# Designing a nanobody against the RelE toxin

The target is RelE, the toxin of the RelE/RelB toxin-antitoxin system from Pseudomonadota: MLTTITELPEYIKRADSLLTDFERRAVIDYLAEHPLAGDVMEGTGGIRKLRWGRGSKGKSGGVRVIYYYHDQRIPLYLLTMFGKGERANLSKADRNALSRLVSILVRTALEVNHG

The starting nanobody, numbered sequentially along its chain: QVQLVESGGGLVQPGGSLRLSCAASGFRGGISSPPMVGWFRQAPGQGLEAVAAILKVRGRTYYADSVKGRFTISRDNSKNTLYLQMNSLRAEDTAVYYCAAPRPEGGPSEVVYEYWGQGTLVTVSS

Computed backbone of the complex, before any changes:
């Protein structure tokens, strides 16, 4: 059973800007097969980072895909994406904001599954 | 040292077929060890386009919409070789084709193509 993937609005906006349709589908399929592939970001309660793209070749240069995966009970949430040169690391404020968003998403998803 | 060498390009008429090969060396664990390997192409005066890719796990394949149904990516682990079978070729398939792979030491959290071959030219001309 493949993991259900949900793209959040900020992710959609960023992906439209940074990736081709081919690359967007490839990222989704990769994470559906490997939901634990990304490295857990310290201090975020389980938010993960996946590096994706072309290294020194190509226009995009690569991206960082920010996502959350709890387990197969709820969707894997694609939260946001950054280009290689945009940010080296998420700020503490960014990490806190993403953790709050994730808490809401998980609570809502678990309440729907119970209801 | 990781090295990728493409071959099999050439001149072909529209509707024809070609099979590209990408011989890999220096990969620890062979061509199947990176989490994903793939083919890219660059037409004259155009940017680089991802054509096809194959995942390490289960061998799942991906294709650009422009080549779906005509191209097939595959690999032969015993020969350390990645292939691109190109059928029903069209003039717009004319390009230099490159194979690419991530670093062998990269973990599953990095699907970043750091190694590239020199390319092989495919010309489709009537």
């Amino acid at each position: 059973m493949l993991t259900t993937i949900t793209e959040l609005p900020e992710y959609i906006k960023r992906a439209d800007s940074l990736l081709t349709d081919f690359e967007r589908r490839a990222v989704i399929d990769y994470l559906a097969e490997h939901p634990l592939a990304g490295d857990v970001m310290e201090g975020t309660g389980g938010i993960r980072k996946l590096r994706w793209g072309r290294g020194s070749k190509g226009k995009s240069g690569g991206v960082r895909v920010i996502y959350y995966y709890h387990d197969q009970r709820i969707p894997l949430y694609l939260l946001t994406m950054f280009g290689k040169g945009e940010r080296a690391n998420l700020s503490k404020a960014d990490r806190n904001a993403l953790s709050r968003l994730v808490s809401i998403l998980v609570r809502t998803a678990l309440e729907v599954n119970h209801g | 040292q990781v090295q990728l060498v493409e071959s099999g390009g050439g001149l072909v008429q529209p509707g024809g077929s070609l099979r590209l090969s990408c011989a890999a060396s220096g990969f620890r664990g062979g061509i199947s060890s990176p989490p994903m390997v793939g083919w890219f192409r660059q037409a004259p005066g155009q940017g680089l386009e991802a054509v096809a890719a194959i995942l390490k796990v289960r061998g799942r394949t991906y294709y650009a919409d422009s080549v779906k149904g005509r191209f097939t990516i595959s690999r032969d682990n015993s020969k350390n070789t990645l292939y691109l079978q190109m059928n029903s070729l069209r003039a717009e398939d004319t390009a230099v084709y490159y194979c690419a792979a991530p670093r062998p030491e990269g973990g599953p959290s990095e699907v970043v193509y750091e190694y590239w071959g020199q390319g092989t030219l495919v010309t489709v001309s009537s």

Every structure and outcome here is a computed prediction, and no binding has been measured.

Variant 1. We begin with R58E, S109E and E110R in the nanobody, which together are predicted to diminish binding. In the starting design, our baseline, R58 in CDR2 forms a salt bridge with target E33, while in CDR3, S109 hydrogen-bonds to target D39 and E110 pairs with target R51. Each change would put like charges together, so repulsion is a reasonable inference, although the variant cannot be placed reliably on RelE. We keep the starting design.

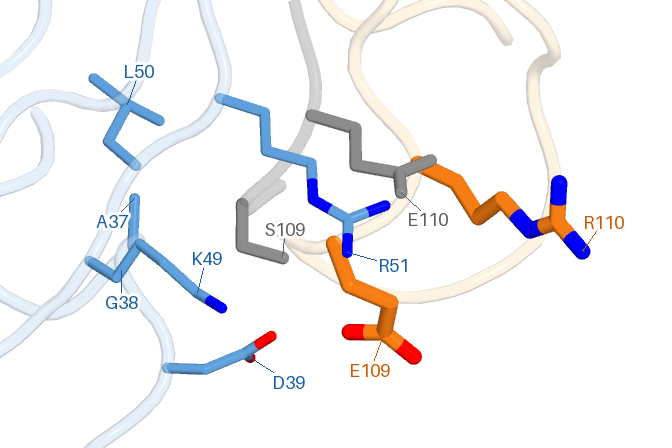
S109E and E110R, laid onto the earlier design's pose near target D39 and R51, with old side chains gray, new ones orange and target residues blue. Here and below, any dashes link polar atoms that lie close in one sampled model; some don't hold up in repeat predictions, and the text doesn't count them.

Variant 2. M36L and G59D are predicted to boost binding greatly. At position 36 in CDR1, leucine rests against target W52 just as methionine does, and nanobody Y113 gains a contact with target G53. Position 59 in CDR2 has no lasting contact either way. The less flexible leucine may fit the tryptophan ring better, but we cannot divide the credit between the changes. Both enter the baseline.

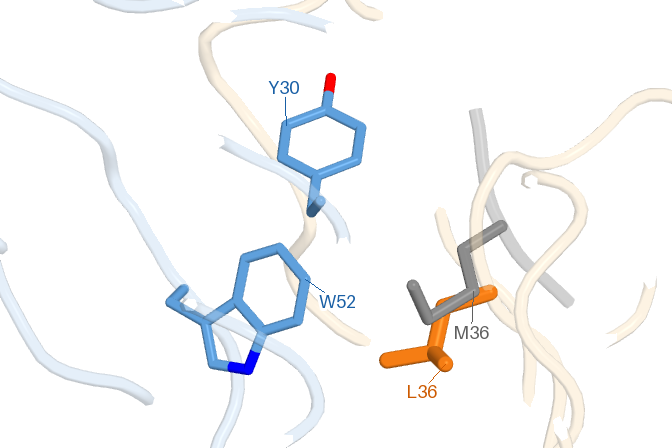
M36L beside target Y30 and W52.

Variant 3. R58L, R60H and P108V are predicted to diminish binding sharply. In the baseline, the two CDR2 arginines form salt bridges with E33 and D29 on a target helix, while P108 in CDR3 touches target A37 and hydrogen-bonds through its backbone to target Y30. No dependable arrangement emerges for the variant. Losing both positive charges opposite an acidic patch is a plausible cause, and we keep none of the changes.

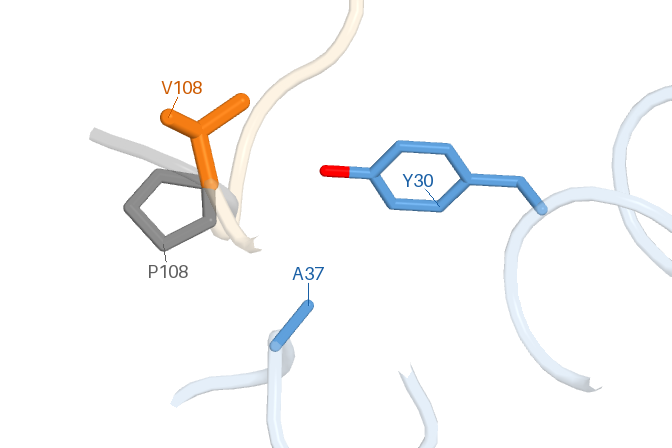
P108V with target Y30 and A37.

Variant 4. With R28P, V112I and E114D, the prediction is a boost in binding. In CDR3, the baseline's V112 touches only target R51, whereas isoleucine, one carbon larger, also reaches target W52. Neither position 28 in CDR1 nor 114 in CDR3 engages RelE consistently, before or after. Fuller packing against the target strand could explain the gain, though the other changes may act through loop shape. All three carry forward.

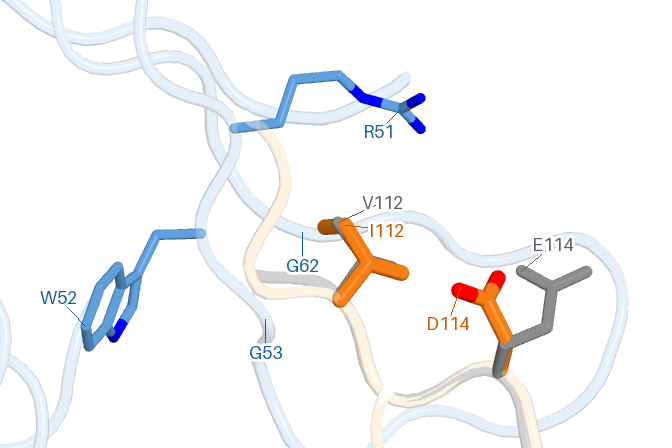
V112I and E114D, shown with target R51, W52 and G53.

Variant 5. R60N and Y62H, both in CDR2, are predicted to diminish binding substantially. Asparagine trades the salt bridge to target D29 for a hydrogen bond. Histidine preserves the tyrosine's contacts with target F22, R25 and A26 and its hydrogen bond to D29, while nanobody Y113 loses touch with target G53. Since most contacts survive, the cost may lie in the missing charge or the smaller, more polar ring. The baseline stands.

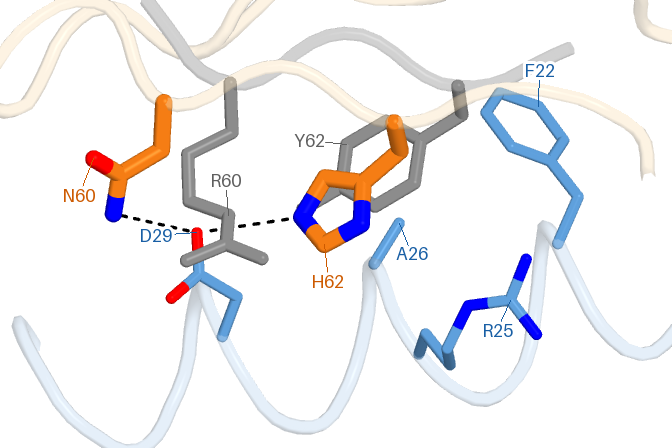
Y62H and R60N facing target F22, R25, A26 and D29.

Variant 6. A single change in CDR1, P34V, is predicted to boost binding. Neither proline nor valine makes a persistent contact with RelE, so the contacts do not explain the gain. Removing proline's backbone constraint might help the loop settle around nanobody L36, but that is conjecture. V34 joins the baseline.

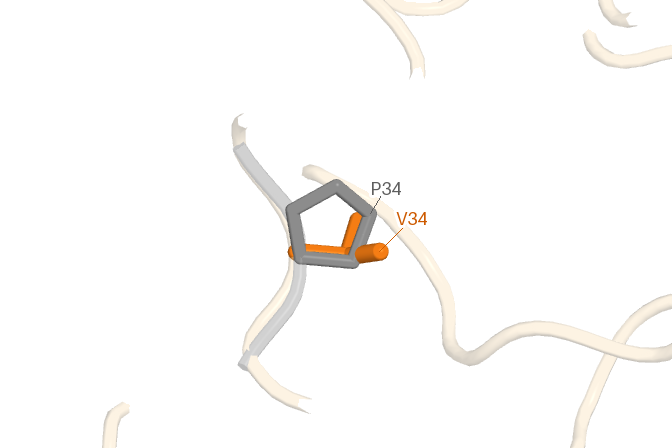
P34V, with no target residue near enough to be drawn.

Variant 7. Next come S109G and I112V in CDR3, which are predicted to diminish binding strongly. S109 makes backbone hydrogen bonds with target A37 and R51, lies against G38 and hydrogen-bonds to D39. Glycine keeps only the bond to R51, and neighbouring nanobody P108 loses its hold on target Y30 and A37. Valine at 112 still meets target R51 but exchanges W52 for G53. A looser loop seems a likely result, and a new contact between nanobody P35 and target Y30 does not make up the loss. We discard both changes.

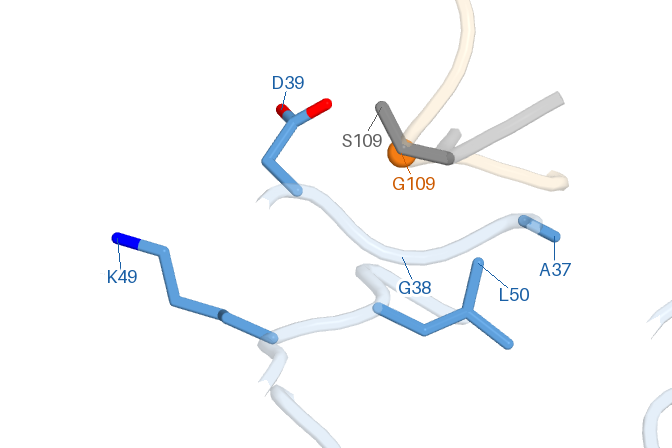
S109G near target A37, G38 and D39.

Variant 8. L55G and Y62L in CDR2 are predicted to leave binding about the same. Glycine gives up L55's packing against target D29 and Y30. Leucine at 62 covers target F22, R25, A26 and D29, without tyrosine's hydrogen bond. Elsewhere, nanobody P35 and L36 reach target Y30 and the backbone of nanobody Y63 bonds to target R25, while nanobody F40 and Y113 part from target G55 and G53. Hydrophobic bulk may be enough at 62, although gains and losses could also be cancelling. The baseline stays as it is.

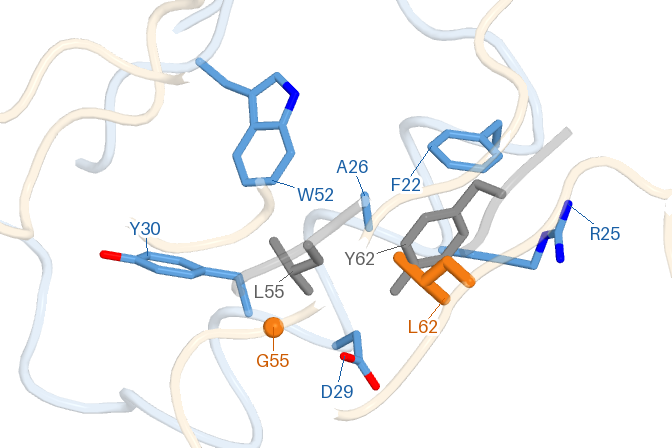
Y62L and L55G with target F22, R25, A26, D29, Y30 and W52.

Variant 9. Combining R58G, G107D and P108S is predicted to diminish binding markedly. In CDR3, serine at 108 retains proline's contacts with target Y30 and A37 and adds a hydrogen bond to the A37 backbone, while position 107 has no stable partner in either form. The visible loss is the salt bridge from nanobody R58 to target E33. That may be the cause, though proline's rigidity could matter too. Nothing carries forward.

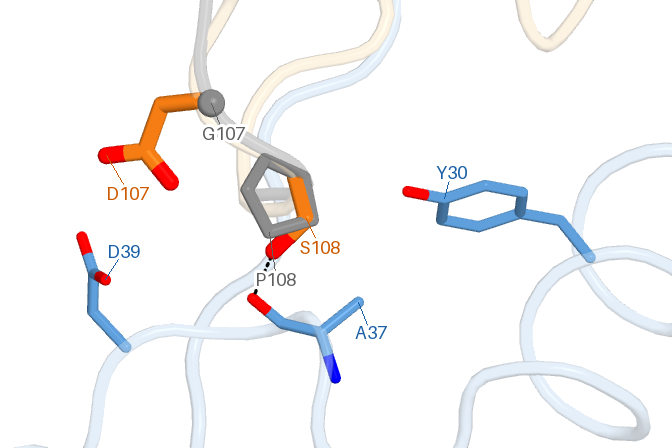
P108S and G107D, shown with target Y30, A37 and D39.

Variant 10. For R58K with Y113R, the prediction is greatly diminished binding. In the baseline, R58 pairs with target E33 and Y113 in CDR3 lies against target G53, but the variant's placement is too uncertain to read new contacts. Lysine keeps the charge, so either arginine's reach and shape matter, or the new arginine at 113 is a poor substitute for an aromatic ring near target R54, or both. We set the pair aside.

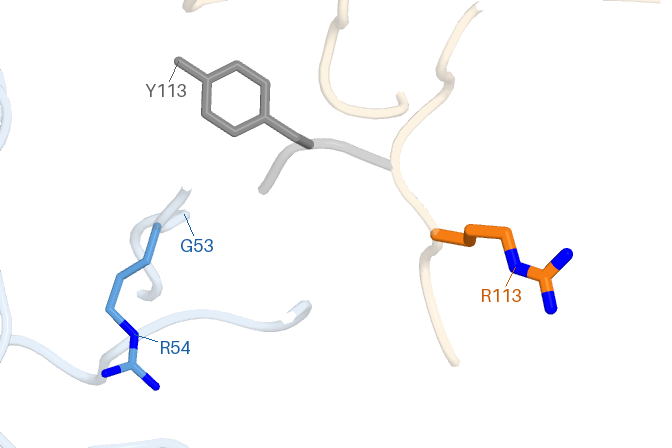
Y113R, laid onto the earlier design's pose beside target G53 and R54.

Variant 11. L36I and Y62P are predicted to diminish binding by a wide margin. Isoleucine still touches target W52, and proline still meets target F22, R25 and A26, but the hydrogen bond to D29 is gone. Nanobody P35 and R60 gain contacts with target Y30 and E33, while nanobody Y113 leaves target G53. Proline may distort the CDR2 backbone, or isoleucine's branching may fit less well than leucine's. The baseline is unchanged.

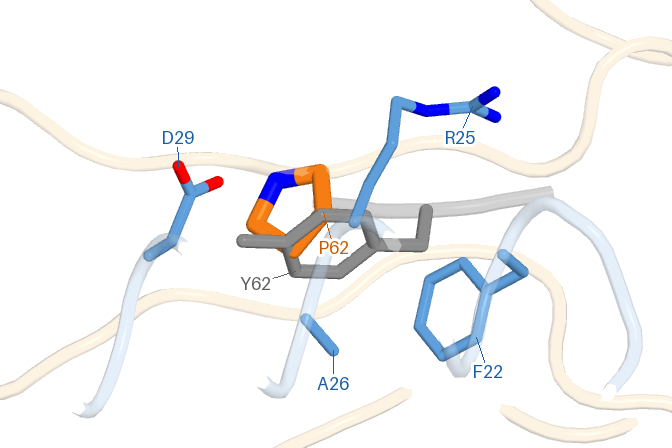
Y62P opposite target F22, R25, A26 and D29.

Variant 12. Two tyrosines, L36Y and I112Y, are predicted to diminish binding severely. In the baseline, L36 and I112 both rest on target W52, one from CDR1 and the other from CDR3. Two large rings may overcrowd that space, though without a trustworthy model of the complex we cannot point to a clash. We keep leucine and isoleucine.

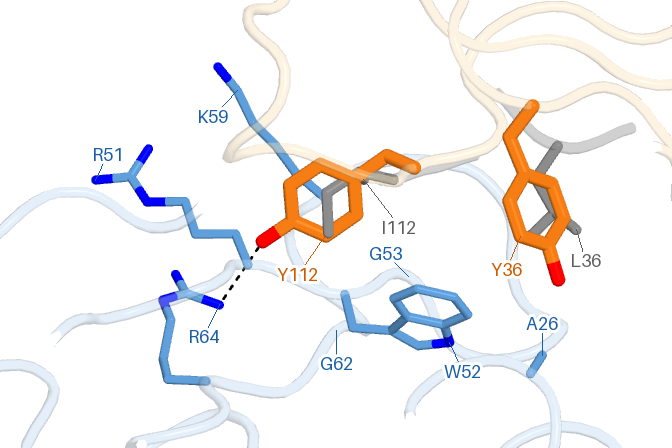
I112Y and L36Y around target R51, W52 and G53.

Variant 13. Y62V, P108E and S109M together are predicted to diminish binding heavily. They disturb both the packing of nanobody Y62 on the target helix and the CDR3 contacts with the target loop from A37 to D39, and no convincing bound position results. Valine may be too short, glutamate may be repelled by target D39, and methionine may be too large for serine's place. All three are dropped.

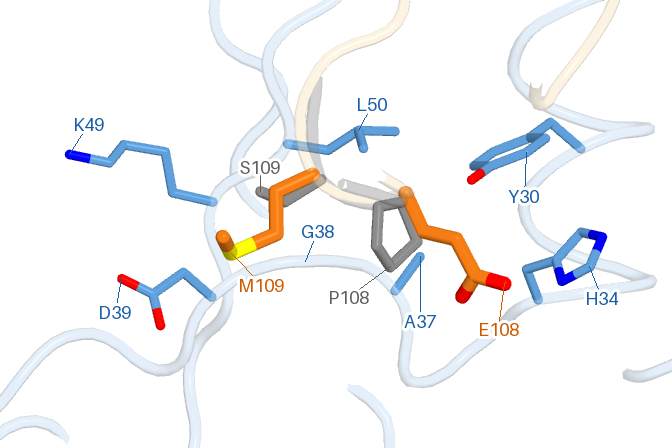
S109M and P108E near target Y30, A37, G38 and D39.

Variant 14. On its own, Y62D is predicted to diminish binding sharply. Aspartate keeps contact with target F22, loses R25 and A26, and puts a negative charge beside target D29, where tyrosine offers a hydrogen bond. Nanobody L55 and Y113 also lose contacts, while P35, R58 and Y63 gain some. Here we can assign the effect to position 62, probably through lost packing and charge repulsion. Tyrosine stays.

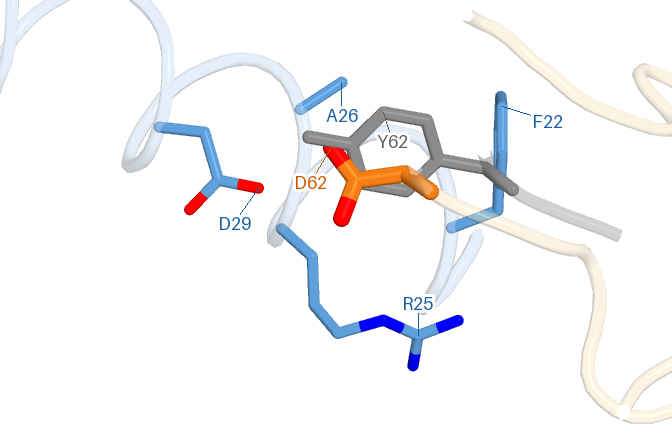
Y62D with target F22, R25, A26 and D29.

Variant 15. Pairing R60A with S109T is predicted to diminish binding substantially. Alanine cannot form R60's salt bridge with target D29, and threonine adds a methyl group where S109 sits against target G38 and D39. Either could be responsible, and the modelled complex is too uncertain to show what contacts replace these. We retain the baseline.

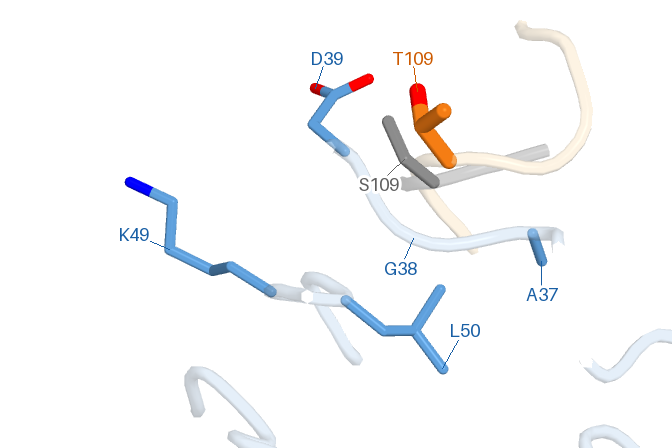
S109T beside target A37, G38 and D39.

Variant 16. A53V, S109H and E110D are predicted to diminish binding greatly. Valine in CDR2 touches target F22 as alanine does. Histidine keeps the backbone bonds to target A37 and R51 but loses the hydrogen bond to D39. Aspartate at 110 forms a salt bridge with target R51, which the baseline's glutamate only touches. Meanwhile, nanobody L55 comes away from target D29 and Y30. The lost bond and packing may outweigh the new charge pair, and none of these changes is kept.

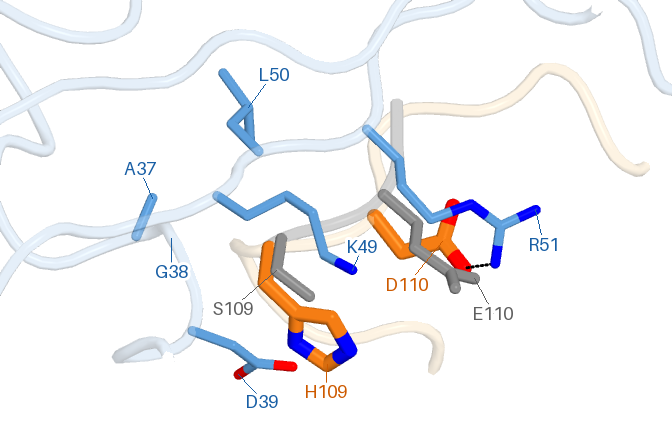
S109H and E110D with target A37, G38, D39 and R51.

The best design overall is variant 6. It carries R28P, P34V, M36L, G59D, V112I and E114D, which together are predicted to boost binding greatly over the start, and its interface is modelled with confidence.

Its sequence is: QVQLVESGGGLVQPGGSLRLSCAASGFPGGISSVPLVGWFRQAPGQGLEAVAAILKVRDRTYYADSVKGRFTISRDNSKNTLYLQMNSLRAEDTAVYYCAAPRPEGGPSEVIYDYWGQGTLVTVSS

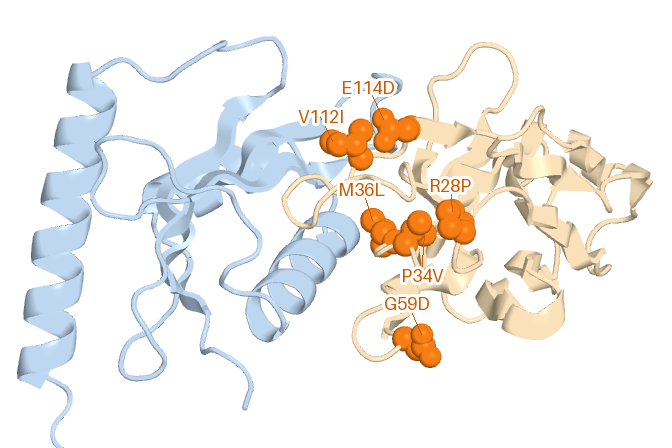
The whole final complex, with RelE pale blue, the nanobody pale orange and the side chains that differ from the start as orange spheres.

So what does RelE want from a binder? Along the target helix, the predictions favor arginines at nanobody positions 58 and 60, facing target E33 and D29, although neither is ever replaced alone. They also favor a sizeable, largely hydrophobic side chain at nanobody position 62, over target F22, R25 and A26. Tyrosine serves, and leucine appears tolerated alongside L55G.

Around target W52, the predictions favor medium aliphatic side chains, leucine at nanobody position 36 and isoleucine at 112, with nanobody V111 pairing its backbone with target R51 and G53. Against the target loop from A37 to D39, they favor proline at 108 and a small, hydrogen-bonding serine at 109. Every variant that replaces this serine is predicted to diminish binding, though each carries other changes too. Away from the contacts, valine is preferred to proline at nanobody position 34.

Finally, the predictions argue against acidic residues facing the target's acidic patches, against proline at 62 and against crowding target W52 with large rings. Of these warnings, the one against aspartate at 62 is the firmest, because it rests on a single change.